Shaping a Minibinder for an Anaeromyxobacter DUF2383 Protein

The binder covers a largely helical surface of a DUF2383 domain-containing protein from Anaeromyxobacter, where a tryptophan and several small nonpolar side chains lie among charged residues.

Target sequence: MKESHVIAELSRLMELEIDALQAYDVAIAWVGGAGTTIGGELARFKVEHQRHALALHEALHALGGRAPDVEPDVQGVVIGALTPPLRRLNAQELLEAMRWNEQLTTAVYRKVLGTPLPADVRALVERAGDDEQRHLAWLEEALARAIWLDTSSVAALP

Starting binder, 92 residues: MTIDELEKLLESFKKELLEFFKNYKEDSDKEDLEEYIEVYYNEDNGTFELEITIKFGDLRFQLFFFGDKTTEEVKKILDEFLNFIKKAIKNQ

Co-folded model of the target and the binder:
Amino acid sequence: MKESHVIAELSRLMELEIDALQAYDVAIAWVGGAGTTIGGELARFKVEHQRHALALHEALHALGGRAPDVEPDVQGVVIGALTPPLRRLNAQELLEAMRWNEQLTTAVYRKVLGTPLPADVRALVERAGDDEQRHLAWLEEALARAIWLDTSSVAALP
Amino acid sequence: MTIDELEKLLESFKKELLEFFKNYKEDSDKEDLEEYIEVYYNEDNGTFELEITIKFGDLRFQLFFFGDKTTEEVKKILDEFLNFIKKAIKNQ
Repeated sequence: MKESHVIAELSRLMELEIDALQAYDVAIAWVGGAGTTIGGELARFKVEHQRHALALHEALHALGGRAPDVEPDVQGVVIGALTPPLRRLNAQELLEAMRWNEQLTTAVYRKVLGTPLPADVRALVERAGDDEQRHLAWLEEALARAIWLDTSSVAALP
Repeated sequence: MTIDELEKLLESFKKELLEFFKNYKEDSDKEDLEEYIEVYYNEDNGTFELEITIKFGDLRFQLFFFGDKTTEEVKKILDEFLNFIKKAIKNQ
């Protein structure tokens, strides 16, 4: 297994994690902040994306790889759509957008796990991928249960 | 699912996407649509990778999946993805 292949895969994952941070900031602000029911869950997921980005950066550095270019305009399918024009979206459409972001990230983690990886890198990717799957599952359940109907009838926390 | 079935679904997706943007572009002369579709089929284990990137102005939409999904699962995912793209573009 070549280090350059591992570096390329980790770089792709790190770019996705960095893009996720921006998308989560926009989504949390849009729903009224981390004190709301939806915003609180999104904020917890954002913290996990931050940890993943840091761990991936450290792994890349240990392998002698370049840190990826973290330009804000390198955004996933939903991140660009979530910025100014998605401020007109309702809560359901916002959750749909976040679900597509997590689907993309989860799928890339699963692909990377299907390639040969050093044991410590595999352990990192497995743990981060499990977190992303949890985020995706929560968003899919939230959409199936239409949780925004409860949020729209409840005063903002605290 | 076979490579032929996947290619048929992708052609339908591409046709629908291009028809949507053709009609939308008549109302807006300034945005170019870019679409990139890459497929890798792993003959050793019968899985495939699909990556779709759609760019329109400042918007970028990406779909990636990997594995041995059924034709019905892929069709559902592509239909949902296309519908989300259409909605996002109309809210511009």

At the outset, the binder's third strand and second helix gather around target Trp100, and the strand continues toward target Ala107, Val108 and Lys111. Each mutant is made from, and compared with, the best design so far, called the working design. Every structure here, like every gain, loss or tie, is computed rather than measured.

Does N91K improve binding over the starting design? Yes, predicted binding improves. Binder Asn91, near the end of the second helix, makes a backbone hydrogen bond to target Arg88. The lysine instead lies against target Glu93 and forms a salt bridge with it, and the pose shifts. A long, positive side chain seems to suit this acidic neighbour, and N91K enters the working design.

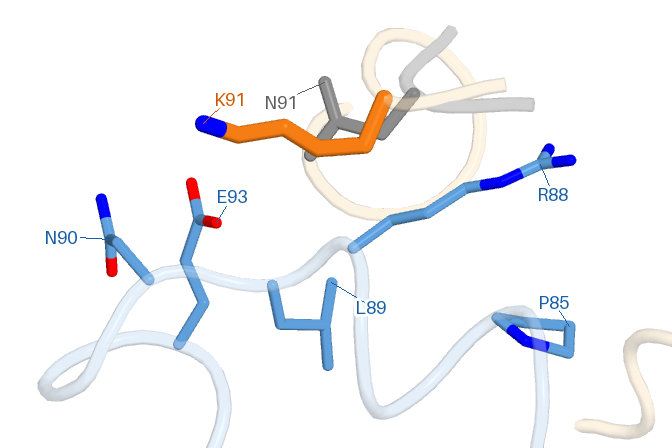
N91K near target Arg88 and Glu93, with the old side chain gray, the new one orange and target residues blue. Here and below, any dashes link polar atoms that lie close in one sampled model; a bond that most other predictions lack is treated as absent in the text.

What is the impact of L63H on binding strength? Predicted strength falls sharply. Binder Leu63, on the third strand, rests against target Trp100, whereas the histidine mutant cannot be placed reliably on the target. A polar ring is probably a poor replacement for leucine in this hydrophobic contact, so the leucine stays.

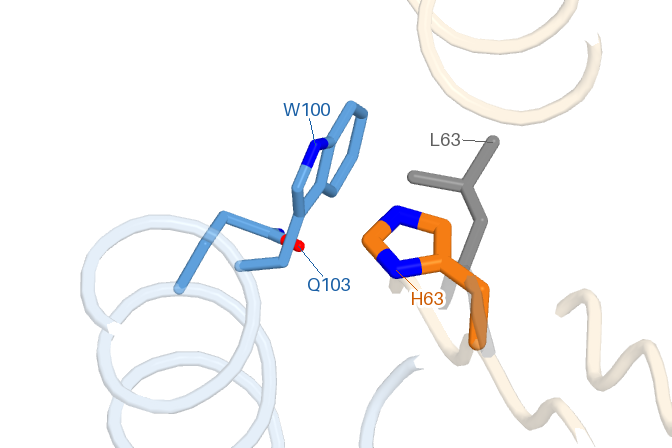
L63H beside target Trp100 and Gln103.

How would F64K/F66W/K91I change engagement with the target? It greatly weakens modelled engagement. Binder Phe64 covers target Ala107, Val108 and Lys111, binder Phe66 also meets that lysine, and binder Lys91 pairs with target Glu93. No convincing complex emerges for the mutant. A charge on a nonpolar patch, a bulkier ring and a lost salt bridge could each contribute, and none of the three is kept.

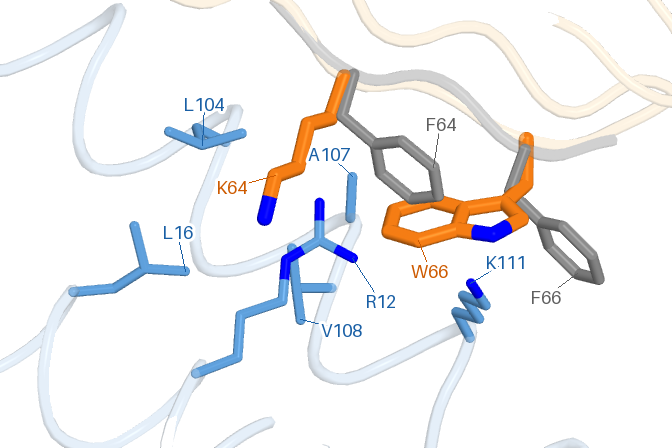
F64K/F66W overlaid on the earlier pose, near target Ala107, Val108 and Lys111.

Does N42D/V74A/I77Q help or harm binding? It is predicted to help. Binder positions 42, on the first strand, and 74, on the second helix, make no lasting target contact before or after. Binder Gln77 leans on target Trp100 as the isoleucine did, while binder Asp68 gains a salt bridge to target Arg110. The benefit may be indirect and cannot be assigned to one substitution. All three carry forward.

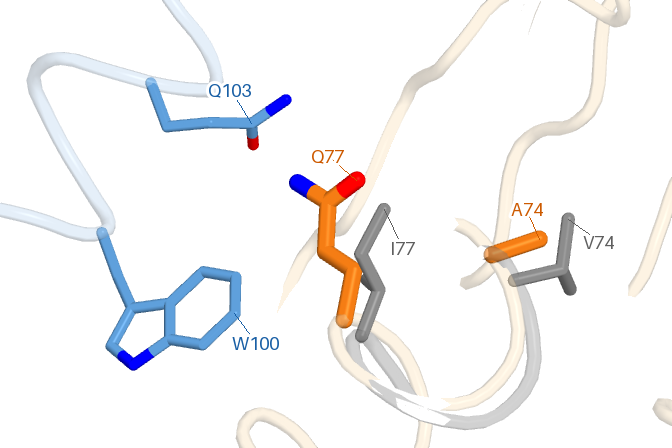
V74A/I77Q with target Trp100 and Gln103.

Would Q62M/F64Y/K91D be a stronger or a weaker candidate? Much weaker, by prediction. On the binder's third strand, Met62 only grazes target Leu104, which the glutamine pressed against, although Tyr64 keeps the phenylalanine's contacts and adds that leucine. Binder Asp91 puts a negative charge beside target Glu93 in place of a salt bridge, and binder Phe66 loses target Lys111. Repulsion is a plausible cause, though not an isolated one, and the set is dropped.

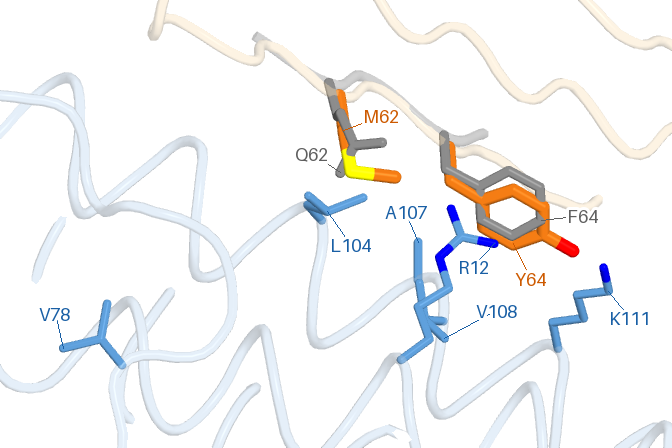
Q62M/F64Y near target Leu104, Ala107, Val108 and Lys111.

Does F64V/E80K/F81S weaken the interaction? Yes, the computed interaction is far weaker. Binder Glu80 and Phe81, on the second helix, both touch target Trp100, and binder Phe64 covers the patch around target Val108. The mutant removes two aromatic rings, reverses a charge and has no dependable bound arrangement. Lost packing probably matters, but the effects cannot be separated. The working design stands.

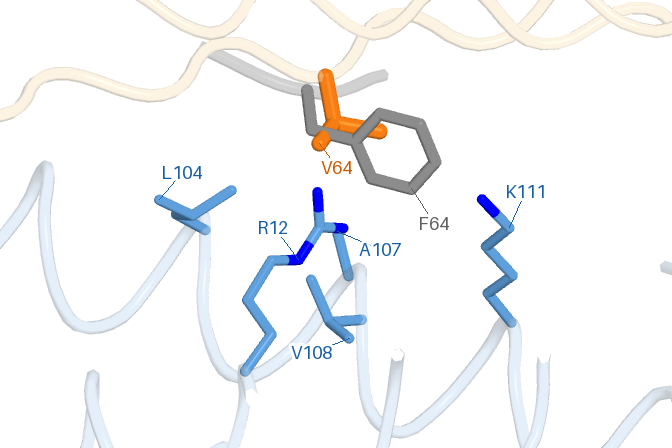
F64V facing target Ala107, Val108 and Lys111.

Compared with the working design, does N45Y improve binding? Yes, binding is expected to improve. Binder Asn45 sits in a loop with no consistent target partner. Tyrosine reaches target Arg110 and Gly114, lying against both and hydrogen bonding to their backbone, and binder Lys91 gains a backbone hydrogen bond to target Arg88. A long ring with a polar tip apparently spans a gap that asparagine cannot. N45Y is kept.

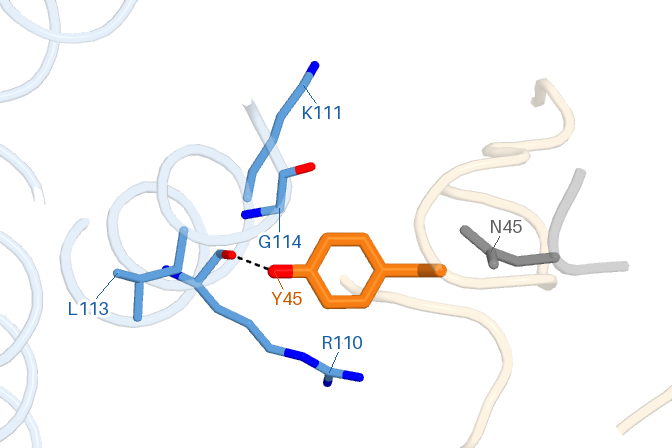
N45Y near target Arg110 and Gly114, with the old binder overlaid on the new pose.

What does L59I do to binding strength? Predicted strength decreases. Binder Leu59, on the third strand, brushes target Pro85, and isoleucine touches target Ala81 and Thr83 just as lightly. Distant contacts rearrange: among them, binder Asp42 gains a salt bridge to target Lys111, while binder Glu51 loses one to target Arg12. The faint local contacts do not explain the decline. Leucine remains.

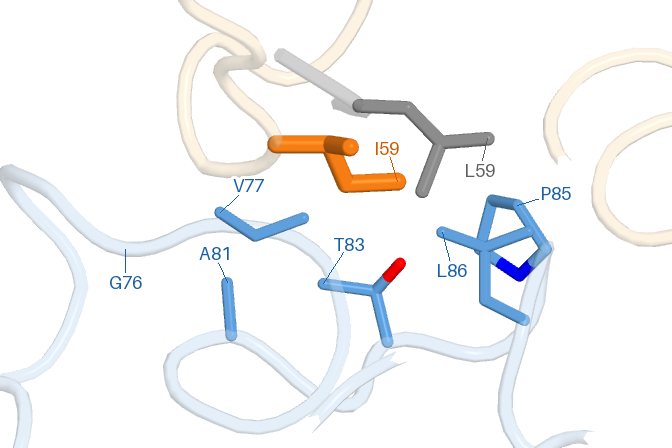
L59I near target Ala81, Thr83 and Pro85.

How would F84I alter engagement? It weakens predicted engagement severely. From the second helix, binder Phe84 spreads across target Glu96, Ala97 and Trp100. With isoleucine, the binder's position becomes uncertain. The smaller, branched side chain is still hydrophobic but probably cannot replace the ring's broad surface, so phenylalanine is retained.

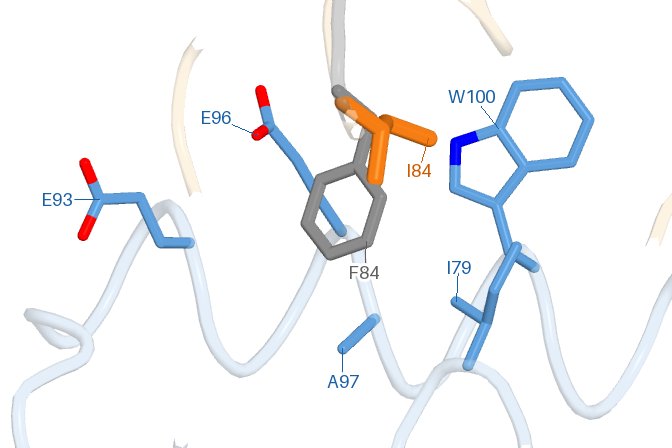
F84I overlaid on the earlier pose, beside target Glu96, Ala97 and Trp100.

Does D44Y/Y45N/Q92M help or harm? Neither, really, as predicted binding is about the same. In the binder loop, Tyr44 lies along target Gly114, Thr115 and Pro116, where aspartate only skimmed the glycine. Reverting binder position 45 gives up its hydrogen bonds, and binder Met92 loses the glutamine's backbone hydrogen bond to target Arg88. Gains and losses may cancel, and the working design is unchanged.

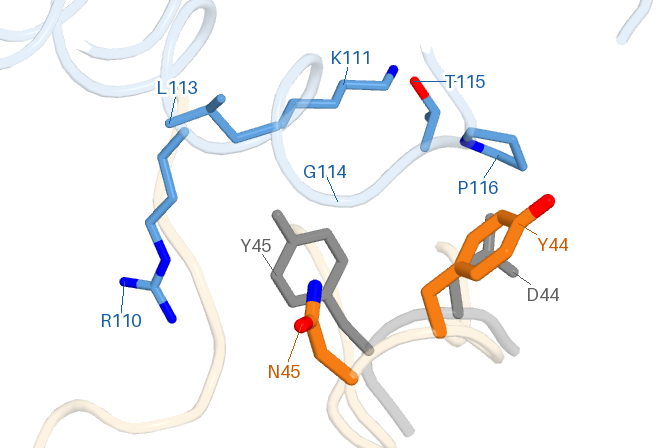
D44Y/Y45N near target Arg110, Gly114, Thr115 and Pro116.

Would E80I make a stronger or a weaker candidate? Far weaker, the prediction suggests. In the working design, binder Glu80 forms a salt bridge with target Arg99 while resting against target Trp100. Isoleucine cannot pair with a charge, and no trustworthy pose results. Nonpolar contact alone seems insufficient here, and the substitution is discarded.

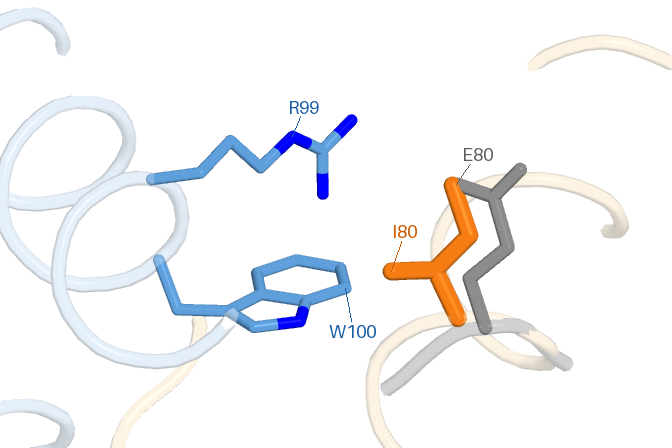
E80I overlaid on the earlier pose, with target Arg99 and Trp100.

Does E7R weaken the interaction? No, the modelled interaction is essentially unaffected. Binder position 7, on the first helix, has no regular target contact with either side chain, which probably explains why reversing its charge matters little. Binder Lys91 trades its backbone hydrogen bond to target Arg88 for packing against target Glu93. E7R is not adopted.

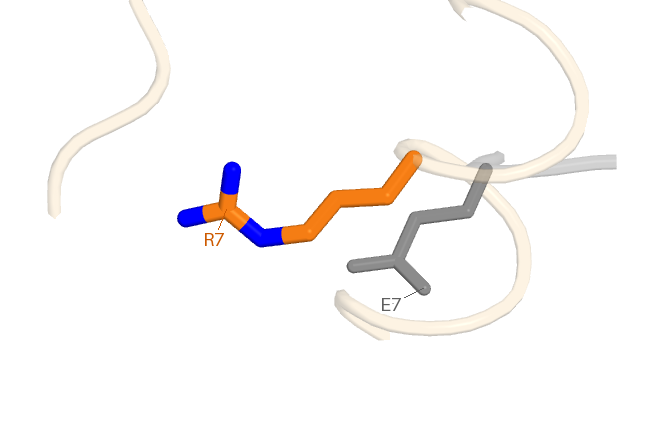
E7R, with no target residue close enough to draw.

Does the E80Y version bind better than the working design? No, predicted binding declines steeply. Tyrosine could in principle stack against target Trp100, but it removes binder Glu80's salt bridge to target Arg99, and the mutant finds no clear placement. Both uncharged replacements fare badly, which suggests that glutamate's charge or slim, flexible shape matters. Glutamate stays.

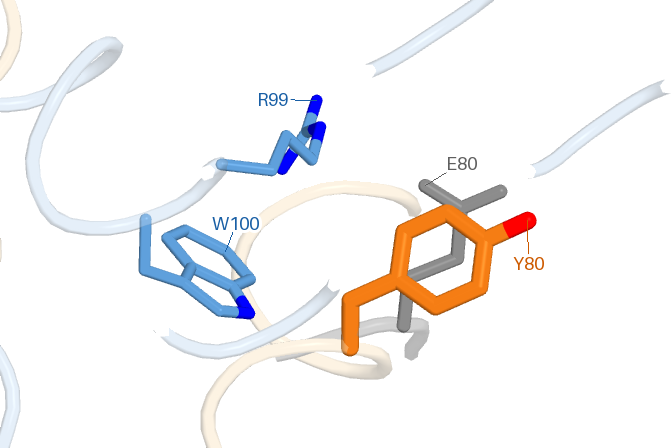
E80Y beside target Arg99 and Trp100.

What impact does D68E have on binding strength? Computed strength drops greatly. Binder Asp68, in a loop, forms a salt bridge with target Arg110, yet glutamate holds no lasting target contact. Binder Tyr45 also loses its packing against that arginine, and binder Lys91 its backbone hydrogen bond to target Arg88. Since the charge is identical, the extra methylene group probably upsets the geometry. Aspartate is retained.

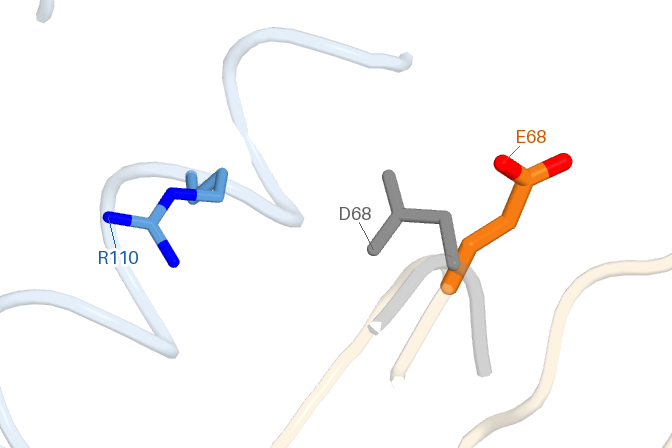
D68E with target Arg110.

How would F61R change the binder's engagement? It is predicted to weaken engagement greatly. Binder Phe61, on the third strand, has no persistent target contact. Arginine reaches target Val78 and binder Leu59 meets target Val74, but the pose shifts, and binder Phe64 and Phe66 both leave target Lys111. The phenylalanine may support the binder's own fold, a job poorly suited to a charged residue. F61R is set aside.

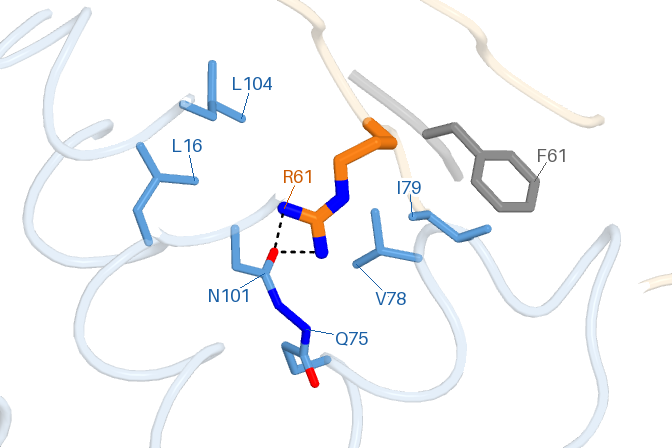
F61R near target Val78, Ile79 and Leu104.

Put plainly, does E51W help or harm binding? Neither, by prediction. Binder Glu51, on the second strand, forms a salt bridge with target Arg12. Tryptophan instead lies against target Arg12, Val108 and Lys111, and binder Arg60 gains a salt bridge to target Asp19. The new contacts seem only to offset those lost, so the working design keeps glutamate.

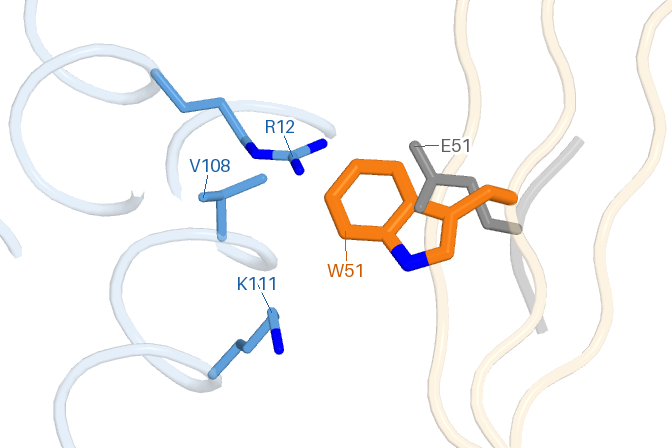
E51W with target Arg12, Val108 and Lys111.

Would Q62E/F64I/K75E be a stronger or a weaker candidate? Stronger, as modelled. Binder Glu62 keeps the glutamine's contact with target Leu104 and adds a salt bridge to target Arg12. Binder Ile64 fits against target Leu104, Ala107 and Val108, where the working design's phenylalanine meets target Ala107 and Lys111. Binder position 75, on the second helix, has no steady partner either way.

As the pose shifts, binder Phe66 gains target Ala107, and binder Tyr45 stops packing against target Arg110 and Gly114. A new charge pair beside a nonpolar fit could explain the gain, though no substitution earns the credit alone. All three carry forward.

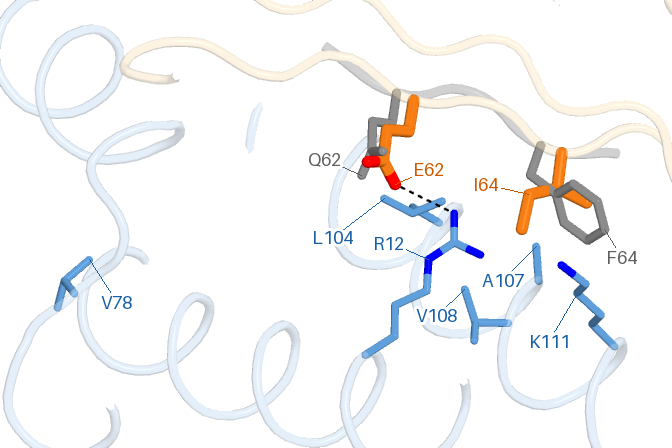
Q62E/F64I near target Arg12, Leu104, Ala107 and Val108.

Does E49S weaken the interaction? No, the predicted interaction is about the same. Binder Glu49, on the second strand, forms salt bridges with target Arg12 and Lys111 but also sits close to target Glu9. Serine maintains none of these contacts, so lost attraction may be balanced by relief from repulsion. E49S is not taken up.

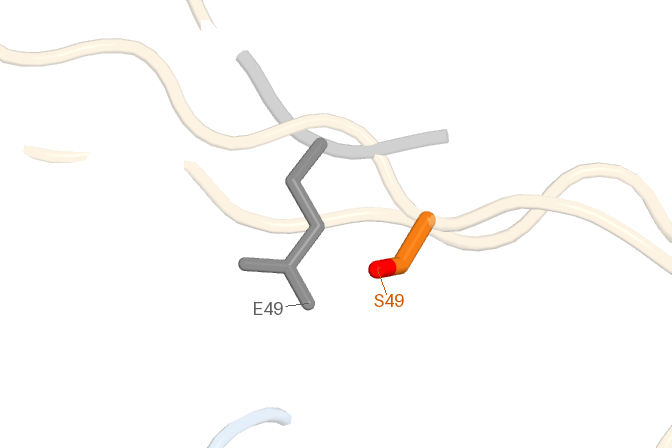
E49S with the old binder overlaid on the new pose and no target residue close enough to draw.

The best design overall carries N42D/N45Y/Q62E/F64I/V74A/K75E/I77Q/N91K. It has a confidently modelled interface and is predicted to bind far better than the starting binder.

Final sequence: MTIDELEKLLESFKKELLEFFKNYKEDSDKEDLEEYIEVYYDEDYGTFELEITIKFGDLRFELIFFGDKTTEEAEKQLDEFLNFIKKAIKKQ

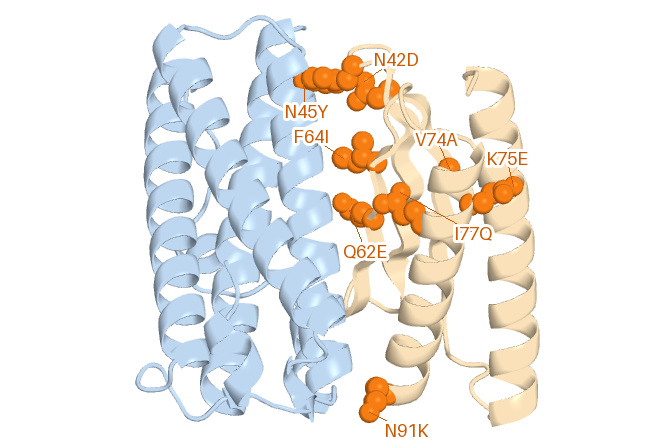
The final complex, with the target pale blue, the binder pale orange and side chains that differ from the start as orange spheres.

The predictions favor a binder that surrounds target Trp100, here with binder Leu63, Gln77, Glu80, Phe81 and Phe84. Single substitutions argue most clearly for a nonpolar leucine at 63, an acidic glutamate at 80 and an aromatic ring at 84. The patch of target Leu104, Ala107 and Val108 accepts a sizeable hydrophobic residue at binder position 64, either isoleucine or phenylalanine.

Around this core, the predictions favor matched charges: binder Asp68 with target Arg110, binder Lys91 with target Glu93 and, less certainly, binder Glu62 with target Arg12. Tyrosine at binder position 45 extends the interface, ending up against target Glu9, Lys111 and Thr115. Binder positions 7, 49 and 51 tolerate the substitutions tried. The binder changes to avoid are histidine at 63, a smaller side chain at 84, an uncharged, bulky one at 80, a longer acid at 68, arginine at 61 and isoleucine at 59.